# Sequence changes in a nanobody designed against Pseudovibrio acylphosphatase

The target was acylphosphatase from Pseudovibrio: MKTSHFSISGLVQGVGYRAWLHRKAELLGVSGWCKNREDGSVEVVVTGEQEKVDALLMAVQKGPSGASVKSVSLLEKVPDEVGPFRVEY

The starting nanobody, numbered sequentially rather than by an antibody scheme, was: EVQLVESGGGVVQPGGSLRLSCAASGFTFSDYIMSWVRQAPGKGPEWVSSITGGGGYTYYADSVKGRFTISRDNSKNTLYLQMNSLRPEDTALYYCAREWLGGFIYSDKSSQGTLVTVSS

Computed backbone of the complex, before any changes:
Amino acid sequence: MKTSHFSISGLVQGVGYRAWLHRKAELLGVSGWCKNREDGSVEVVVTGEQEKVDALLMAVQKGPSGASVKSVSLLEKVPDEVGPFRVEY
Amino acid sequence: EVQLVESGGGVVQPGGSLRLSCAASGFTFSDYIMSWVRQAPGKGPEWVSSITGGGGYTYYADSVKGRFTISRDNSKNTLYLQMNSLRPEDTALYYCAREWLGGFIYSDKSSQGTLVTVSS
């Protein structure tokens, strides 16, 4: 099991990013959450099998149609998440 | 100490092939996404390819899709890049990187690089 905590910067709020990410996380079978930050970024925590977490990390660099990802930055280590992936507000 | 050492660069003609290797030590190799990045003279770094820690997923820049193949052998702590149908614009210093994703995640030490020159 692997947990990753990261921030996604760019044109990523107001473009359906979190809904798209929720669907990707469900398809990959990973736990965690995402939320919009005040600086315009999307903050994410994901826990799952290493290959699924790595695949999500690669997918977030593109995002949904309408998004423009500028960067993905790793953040501090956090505890493992459990349960369905969720969008936080 | 984390170490990444590339080899396999050289001079080849257009249309030729090379296989790059990156020997890793000082960390649990299979825990990390590994990437190839290249830098042509006078330009910034360009992400080329990435592979997941277990090798289950691979990703390529559009400029190299269909010509380059990334792979890894976790039993040998080694990352590979098979480069086919080489073009003069592929001329660059090639680096392997731990957790580098085309400029999206910079968490770690890059290597010294291996030079690939594609010319007549």
């Amino acid at each position: 099991m692997k947990t990753s905590h990261f921030s996604i910067s760019g044109l990523v709020q107001g473009v359906g990013y979190r809904a798209w990410l929720h669907r990707k996380a469900e398809l990959l079978g990973v736990s965690g959450w995402c939320k919009n930050r005040e600086d315009g970024s999307v903050e994410v925590v994901v826990t799952g099998e290493q290959e699924k977490v790595d695949a999500l990390l690669m997918a977030v660099q593109k995002g949904p149609s309408g998004a423009s990802v500028k960067s993905v930055s790793l953040l501090e280590k956090v505890p493992d998440e459990v349960g369905p992936f969720r969008v936080e507000y | 100490e984390v170490q990444l050492v590339e080899s396999g660069g050289g001079v080849v003609q257009p249309g030729g092939s090379l296989r790059l290797s990156c020997a890793a030590s000082g960390f649990t190799f299979s825990d990390y996404i590994m990437s190839w990045v290249r830098q042509a003279p006078g330009k910034g770094p360009e992400w080329v390819s990435s592979i997941t820690g277990g090798g289950g997923y691979t990703y390529y820049a559009d400029s190299v899709k269909g010509r380059f193949t990334i792979s890894r052998d976790n039993s040998k702590n080694t990352l590979y890049l098979q480069m086919n149908s080489l073009r003069p614009e592929d001329t660059a210093l090639y680096y392997c990187a731990r957790e580098w994703l085309g400029g999206f995640i910079y968490s770690d030490k890059s290597s010294q690089g291996t030079l690939v020159t594609v010319s007549s």

All structures and binding outcomes below are computational predictions, and none was measured.

## 1. T52Q

Thr52, in the binder's second complementarity-determining region (CDR2), hydrogen-bonded to Glu51 and packed against Asp54 on a target helix. Changing it to glutamine was predicted to be very harmful. The mutant could not be placed reliably on the target, possibly because the longer side chain did not fit so close to the helix.

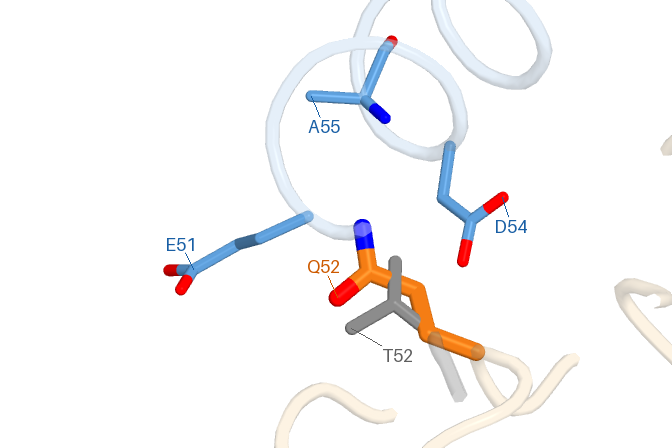
T52Q is shown with the old side chain in gray, the new one in orange, and target Glu51, Asp54 and Ala55 in blue. Only one of the repeated predictions is pictured each time, with dashes for its possible hydrogen bonds; the text counts only contacts that most of the models share.

## 2. G53I

Isoleucine replaced binder Gly53, whose backbone hydrogen-bonded to target Asp54. The modelled interaction became much weaker, and no dependable binding arrangement emerged. A branched side chain may have crowded the helix or prevented a turn that glycine readily adopts.

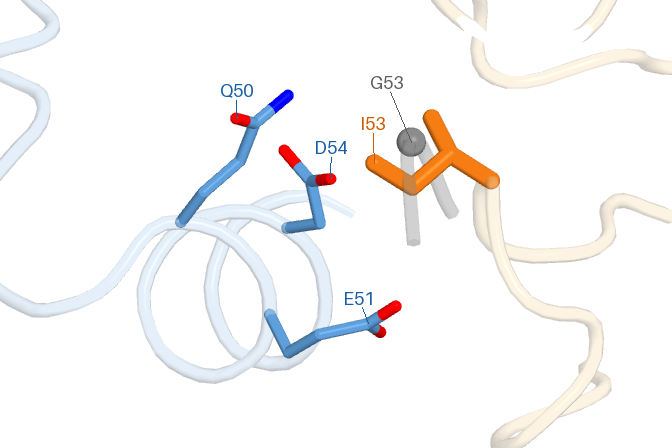
G53I is shown with target Gln50, Glu51 and Asp54.

## 3. Y57W

Binder Tyr57 in CDR2 lay against target Glu51 and Ala55 and hydrogen-bonded to Lys52. Tryptophan here was predicted to be harmless but offered no advantage, so tyrosine stayed. The new ring only grazed Glu51, while binder Trp100 gained packing against target Leu74, which may have offset the lost contacts.

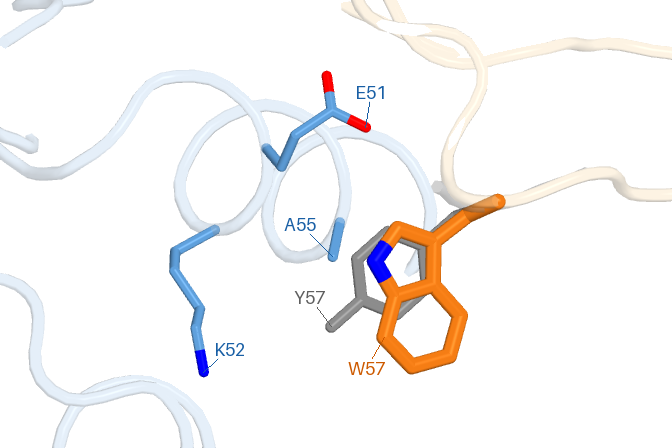
Y57W is shown with target Glu51, Lys52 and Ala55.

## 4. D31L

Asp31, in the binder's CDR1, made only marginal contact with target Lys2 and Gln50. Its change to leucine greatly weakened the modelled interaction and left the binder's position uncertain. Such faint original contacts did not explain so large an effect.

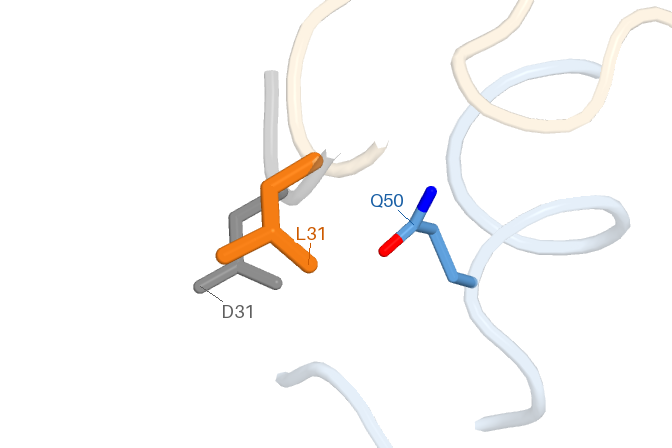
D31L is shown with target Gln50.

## 5. G102R

Arginine replaced Gly102, a binder CDR3 residue with no consistent target contact. The change was predicted to be helpful, and this mutant became the working design.

Arg102 packed against target Val69 and Lys70, and its backbone hydrogen-bonded to Gln61 and to the backbone of Val72, in a target strand. The backbone of binder Trp100 also bonded to Gln61, while binder Phe104 lost its packing there. Because the new hydrogen bonds used the main chain, the gain may have come partly from steadying a flexible loop beside the strand.

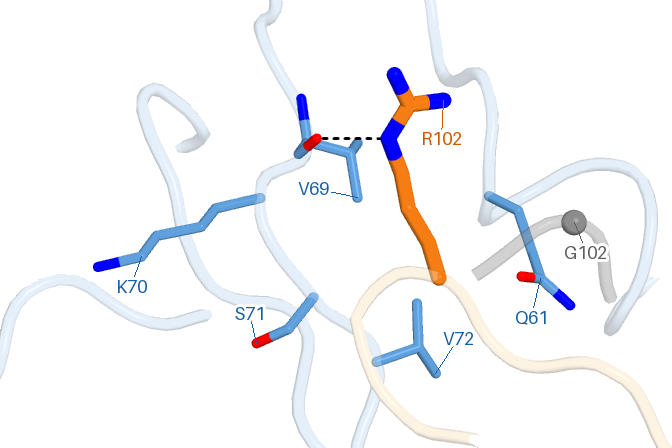
G102R is shown with target Gln61, Val69, Lys70, Ser71 and Val72, with the old binder laid onto the new pose.

## 6. I33P

Binder Ile33 in CDR1 rested on Asp54, Leu57 and Met58 of the target helix. With proline in its place, the modelled interaction got weaker.

Pro33 no longer reached Leu57, and hydrogen bonds from binder Ser30, Gly53 and Tyr57 to target Gln50, Asp54 and Lys52, respectively, disappeared. New contacts elsewhere with target Leu28 and Ala55 evidently did not compensate. Proline's compact, rigid ring probably covered the hydrophobic patch less well and shifted the neighboring loops.

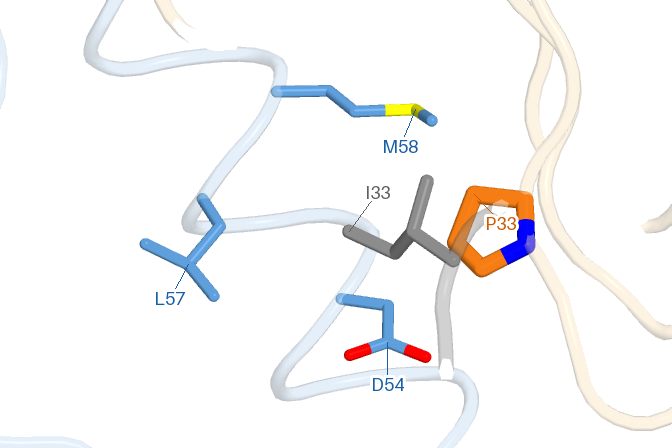
I33P is shown with target Asp54, Leu57 and Met58.

## 7. T52S

Binder Thr52, still hydrogen-bonded to target Glu51 and packed against Asp54, was changed to serine. The modelled interaction got stronger, and Ser52 joined Arg102 in the working design. Serine kept both contacts, although the backbone of binder Gly55 lost a hydrogen bond to Glu51. The contacts did not account for the gain, but removing a methyl group while keeping the hydroxyl may have eased a tight fit.

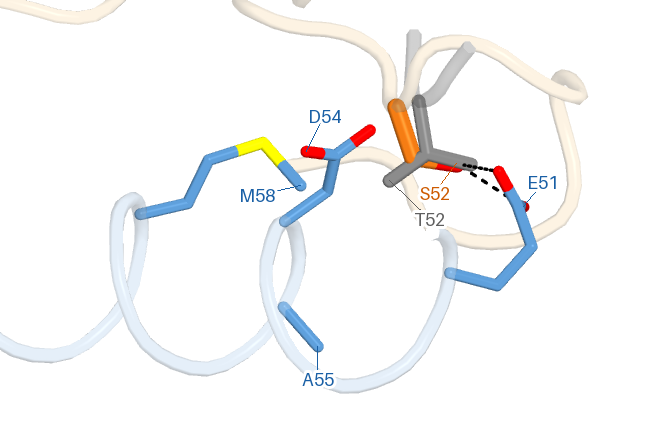
T52S is shown with target Glu51, Asp54, Ala55 and Met58.

## 8. R102H

In the updated working design, binder Arg102 hydrogen-bonded to target Gln61 through both its backbone and its side chain. A change to histidine left the modelled interaction about as strong and was not kept. His102 retained the backbone bond and packed against Gln61, and binder Gly55 regained its bond to target Glu51. A full positive charge appeared unnecessary here.

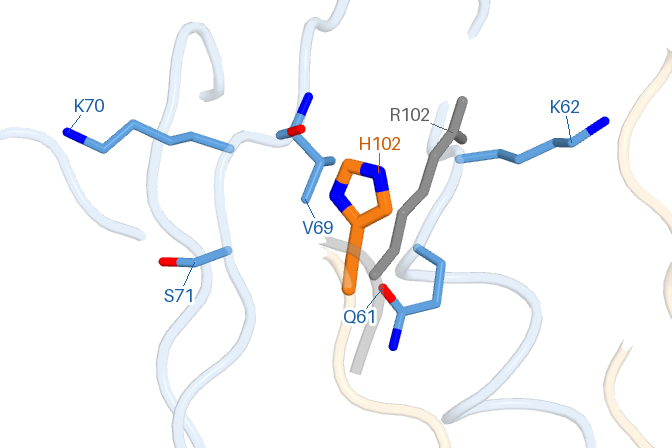
R102H is shown with target Gln61, Lys62, Val69, Lys70 and Ser71.

## 9. R102A

Alanine at binder position 102 removed the arginine side chain that bonded to the backbone of target Gln61. This was predicted to be harmless, though without benefit, and arginine stayed. Ala102 kept its own backbone bond to Gln61, and the bond from binder Gly55 to target Glu51 again returned. In this background, the main chain at 102 seemed to matter more than side-chain length.

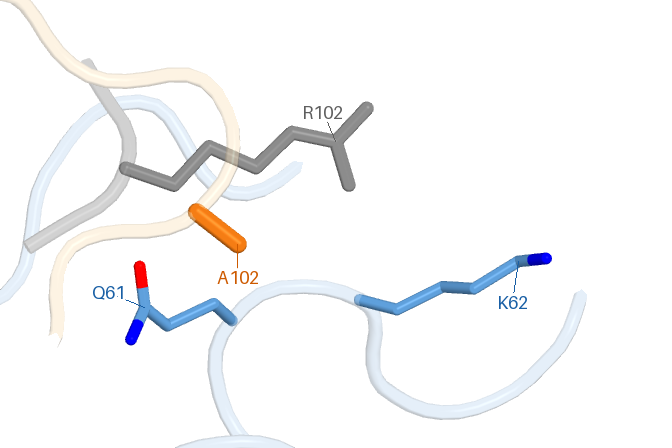
R102A is shown with target Gln61 and Lys62.

## 10. F104N

Binder Phe104 in CDR3 by now only brushed Val72 and Ser73 of the target strand. Replacing it with asparagine was predicted to be helpful, and the change entered the working design.

Asn104 hydrogen-bonded to the backbone of Val72. Binder Leu101 also gained packing against target Leu57, and binder Gly55 recovered its bond to target Glu51. A small amide probably suited the strand's exposed polar backbone better than a poorly packed aromatic ring.

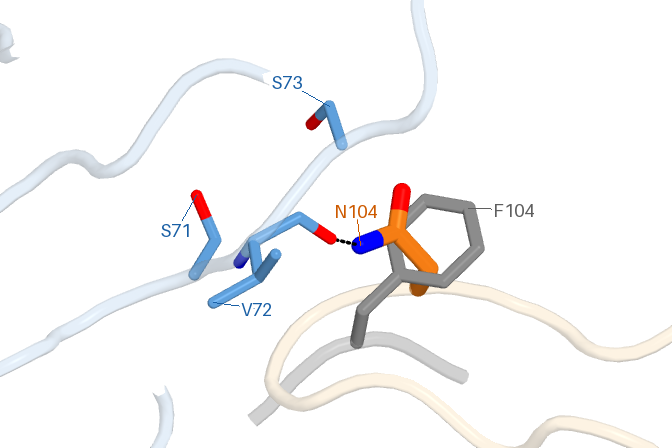
F104N is shown with target Ser71, Val72 and Ser73.

## 11. W100Q

Glutamine replaced binder Trp100, a CDR3 residue in only light contact with target Gln61. The modelled interaction weakened. Gln100 had no consistent target partner. Binder Leu101 and Arg102 now leaned on Gln61, but Arg102 lost its bond to that residue's backbone and its packing against target Val69 and Lys70. Tryptophan may therefore have contributed indirectly, by supporting the shape of CDR3.

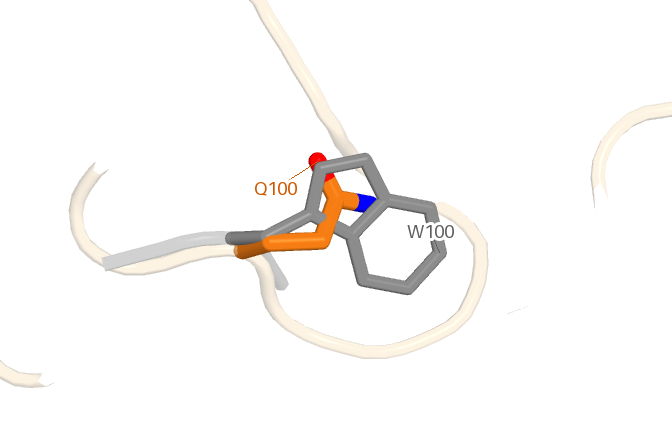
W100Q is shown with no target residue close enough to be drawn.

## 12. G56S

Binder Gly56 in CDR2 hydrogen-bonded to target Glu51 through its backbone. Serine made no appreciable difference to the modelled interaction and was not adopted. It preserved that bond and added a side-chain hydrogen bond and packing with Glu51. The carboxylate was already well supplied with donors, so another may have had little to add.

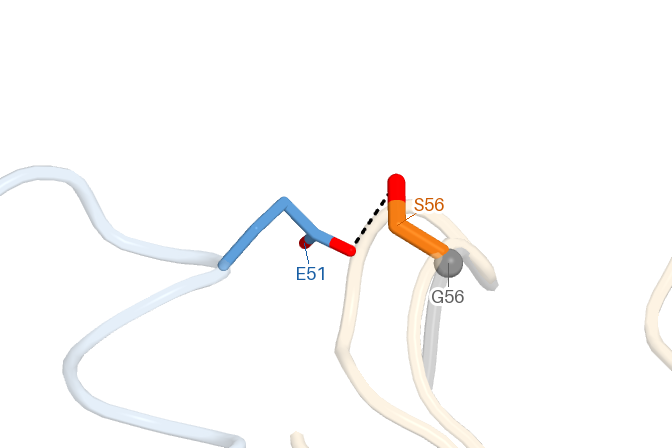
G56S is shown with target Glu51.

## 13. R102M

With Asn104 present, binder Arg102 packed against target Val69, Lys70 and Ser71 and hydrogen-bonded to Gln61 and Val72. A change to methionine was predicted to be harmful.

Met102 kept the packing and main-chain bonds, losing only the side-chain bond to the Gln61 backbone. Histidine and alanine had lacked that bond without penalty, but before F104N. It may have mattered more in the altered loop, although these mutants did not establish that.

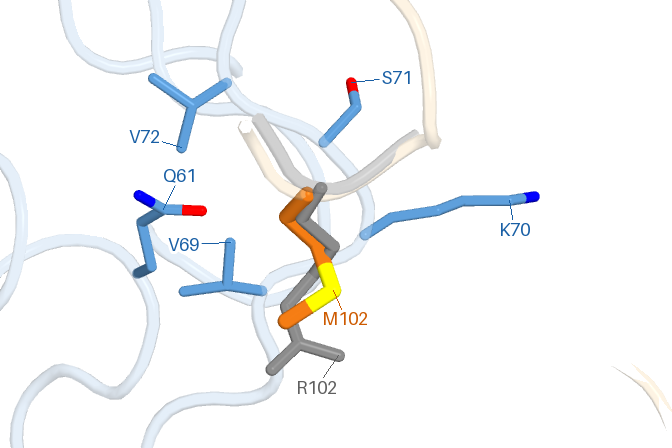
R102M is shown with target Gln61, Val69, Lys70, Ser71 and Val72.

## 14. G53Q

Binder Gly53, whose backbone now bonded to both Glu51 and Asp54 of the target, was changed to glutamine. The modelled interaction got far weaker, with no reliable placement of the binder. A flexible polar residue thus fared like isoleucine, pointing to limited space or backbone geometry as the likely constraint.

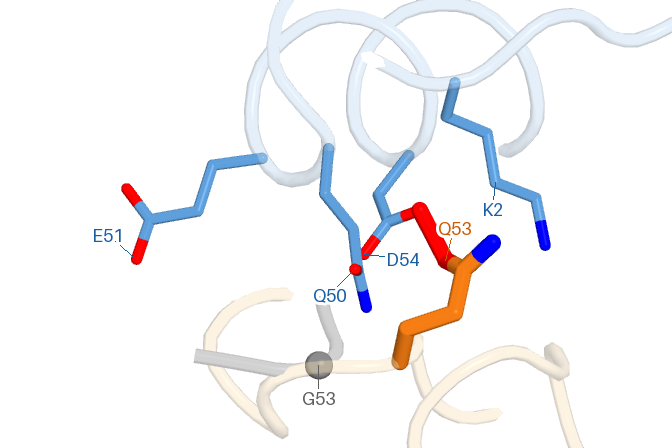
G53Q is shown with target Lys2, Gln50, Glu51 and Asp54.

## 15. L101E

Binder Leu101 in CDR3 sat against target Leu57, Val72 and Leu74, a hydrophobic patch spanning helix and strand. Glutamate here was predicted to be harmful. Glu101 merely skimmed Leu74, binder Arg102 lost its packing against target Val69 and Lys70, and the salt bridge from binder Asp62 to target Lys62 broke. The cost of burying a charge on a nonpolar surface probably displaced the loop.

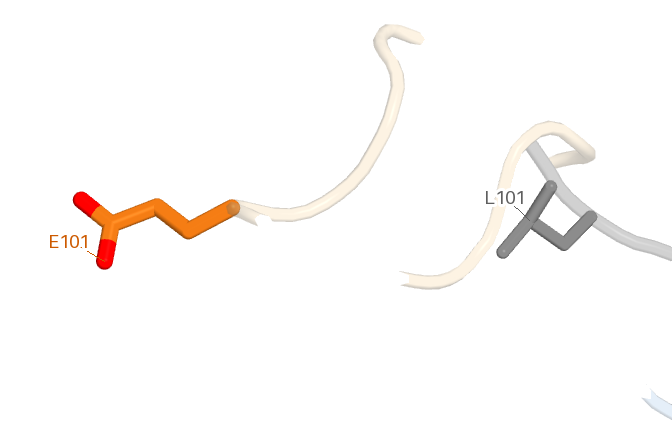
L101E is shown with the old binder laid onto the new pose and no target residue close enough to be drawn.

## 16. S52K

Lysine replaced binder Ser52, which hydrogen-bonded to target Glu51 and packed against Asp54. The change was predicted to be severely harmful, and no well-defined complex was obtained. Although lysine complemented these acidic residues in charge, it was probably too long for the site, as with glutamine earlier.

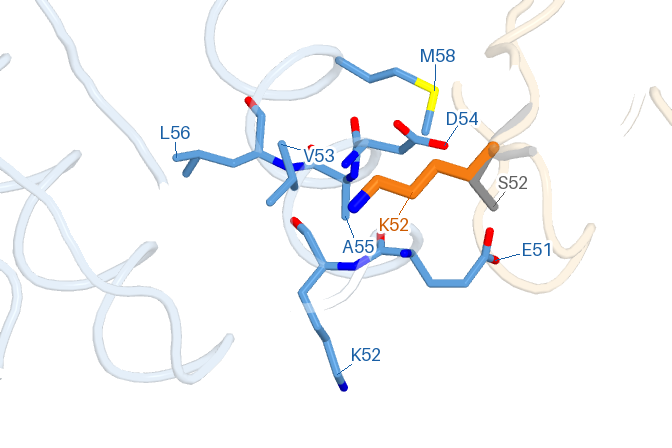
S52K is shown on the earlier design's pose with target Glu51, Lys52, Val53, Asp54, Ala55, Leu56 and Met58.

## 17. I33H

Binder Ile33, in contact with target Asp54, Leu57 and Met58, was changed to histidine. The modelled interaction weakened sharply, and the mutant had no trustworthy docking position. A flat, polar ring was presumably a poor match for the leucine and methionine that isoleucine had covered.

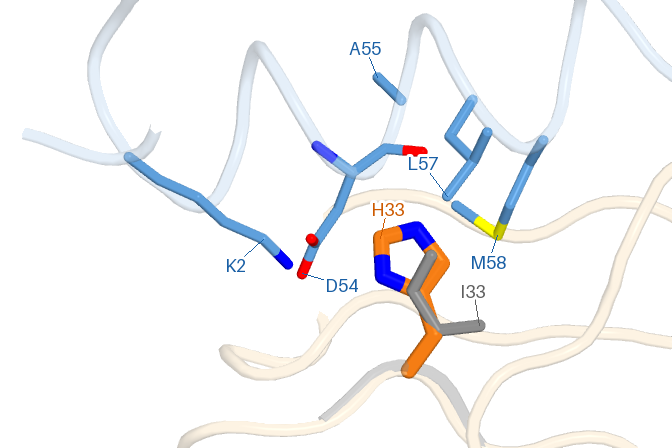
I33H is shown on the earlier design's pose with target Lys2, Asp54, Ala55, Leu57 and Met58.

## 18. S52A

Changing binder Ser52 to alanine removed the hydroxyl that bonded to target Glu51. This was predicted to be harmful. Ala52 still packed against target Asp54, but neither it nor binder Gly55 bonded to Glu51. Together, the mutants at position 52 suggested that both small size and a hydroxyl mattered.

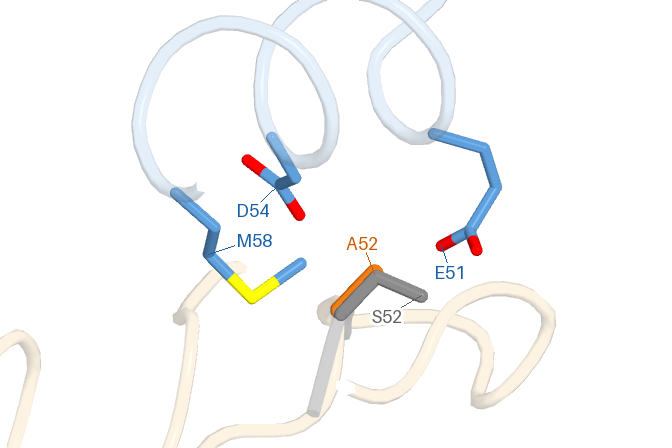
S52A is shown with target Glu51, Asp54 and Met58.

## 19. G53S

Serine replaced binder Gly53, the backbone partner of target Glu51 and Asp54. The modelled interaction became much weaker. Ser53 kept the backbone bond to Asp54, added side-chain bonds to target Gln50 and Asp54, and packed against Gln50, but lost the backbone bond to Glu51. Even a small side chain apparently disturbed the loop's fit around that glutamate.

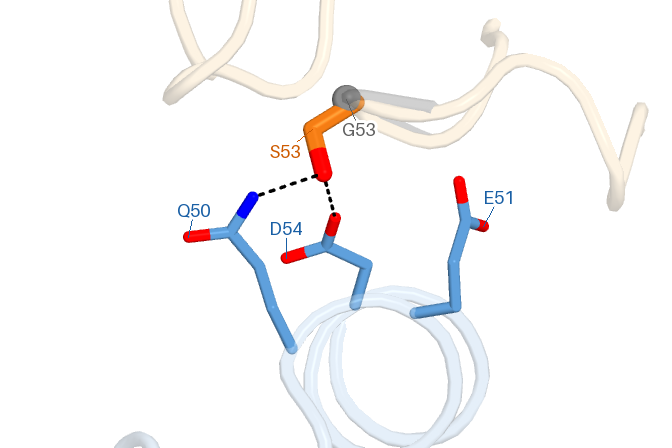
G53S is shown with target Gln50, Glu51 and Asp54.

## Final design and target preferences

The best design combined T52S, G102R and F104N. Its modelled interaction was much stronger than that of the starting nanobody, and its interface was predicted with confidence.

Its sequence was: EVQLVESGGGVVQPGGSLRLSCAASGFTFSDYIMSWVRQAPGKGPEWVSSISGGGGYTYYADSVKGRFTISRDNSKNTLYLQMNSLRPEDTALYYCAREWLRGNIYSDKSSQGTLVTVSS

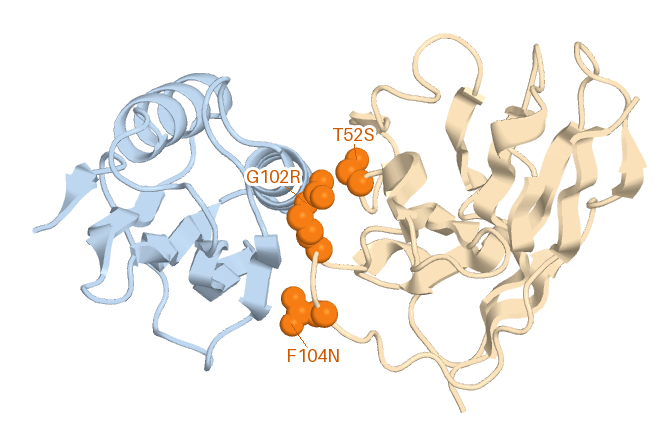
The whole final complex is shown with the target in pale blue, the binder in pale orange, and side chains that differ from the start as orange spheres.

At target Glu51 and Asp54, the predictions favored a compact CDR2, with a small hydroxyl side chain at binder position 52, glycine at 53, and backbone hydrogen bonds from 53 through 56. They favored aliphatic side chains at binder 33 and 101 to cover target Leu57, Met58, Val72 and Leu74. Binder Tyr57 and Tyr59 added packing along the helix, and binder Asp62 paired with target Lys62, although of these only Tyr57 was varied.

Along the target strand, the predictions favored hydrogen bonds to the Val72 backbone, supplied by the main chain of binder Arg102 and a small amide at 104. They also supported keeping binder Asp31 and Trp100 despite their sparse contacts. They disfavored long side chains at 52, every tested replacement of Gly53, proline or histidine at 33, a negative charge at 101, and glycine or methionine at 102.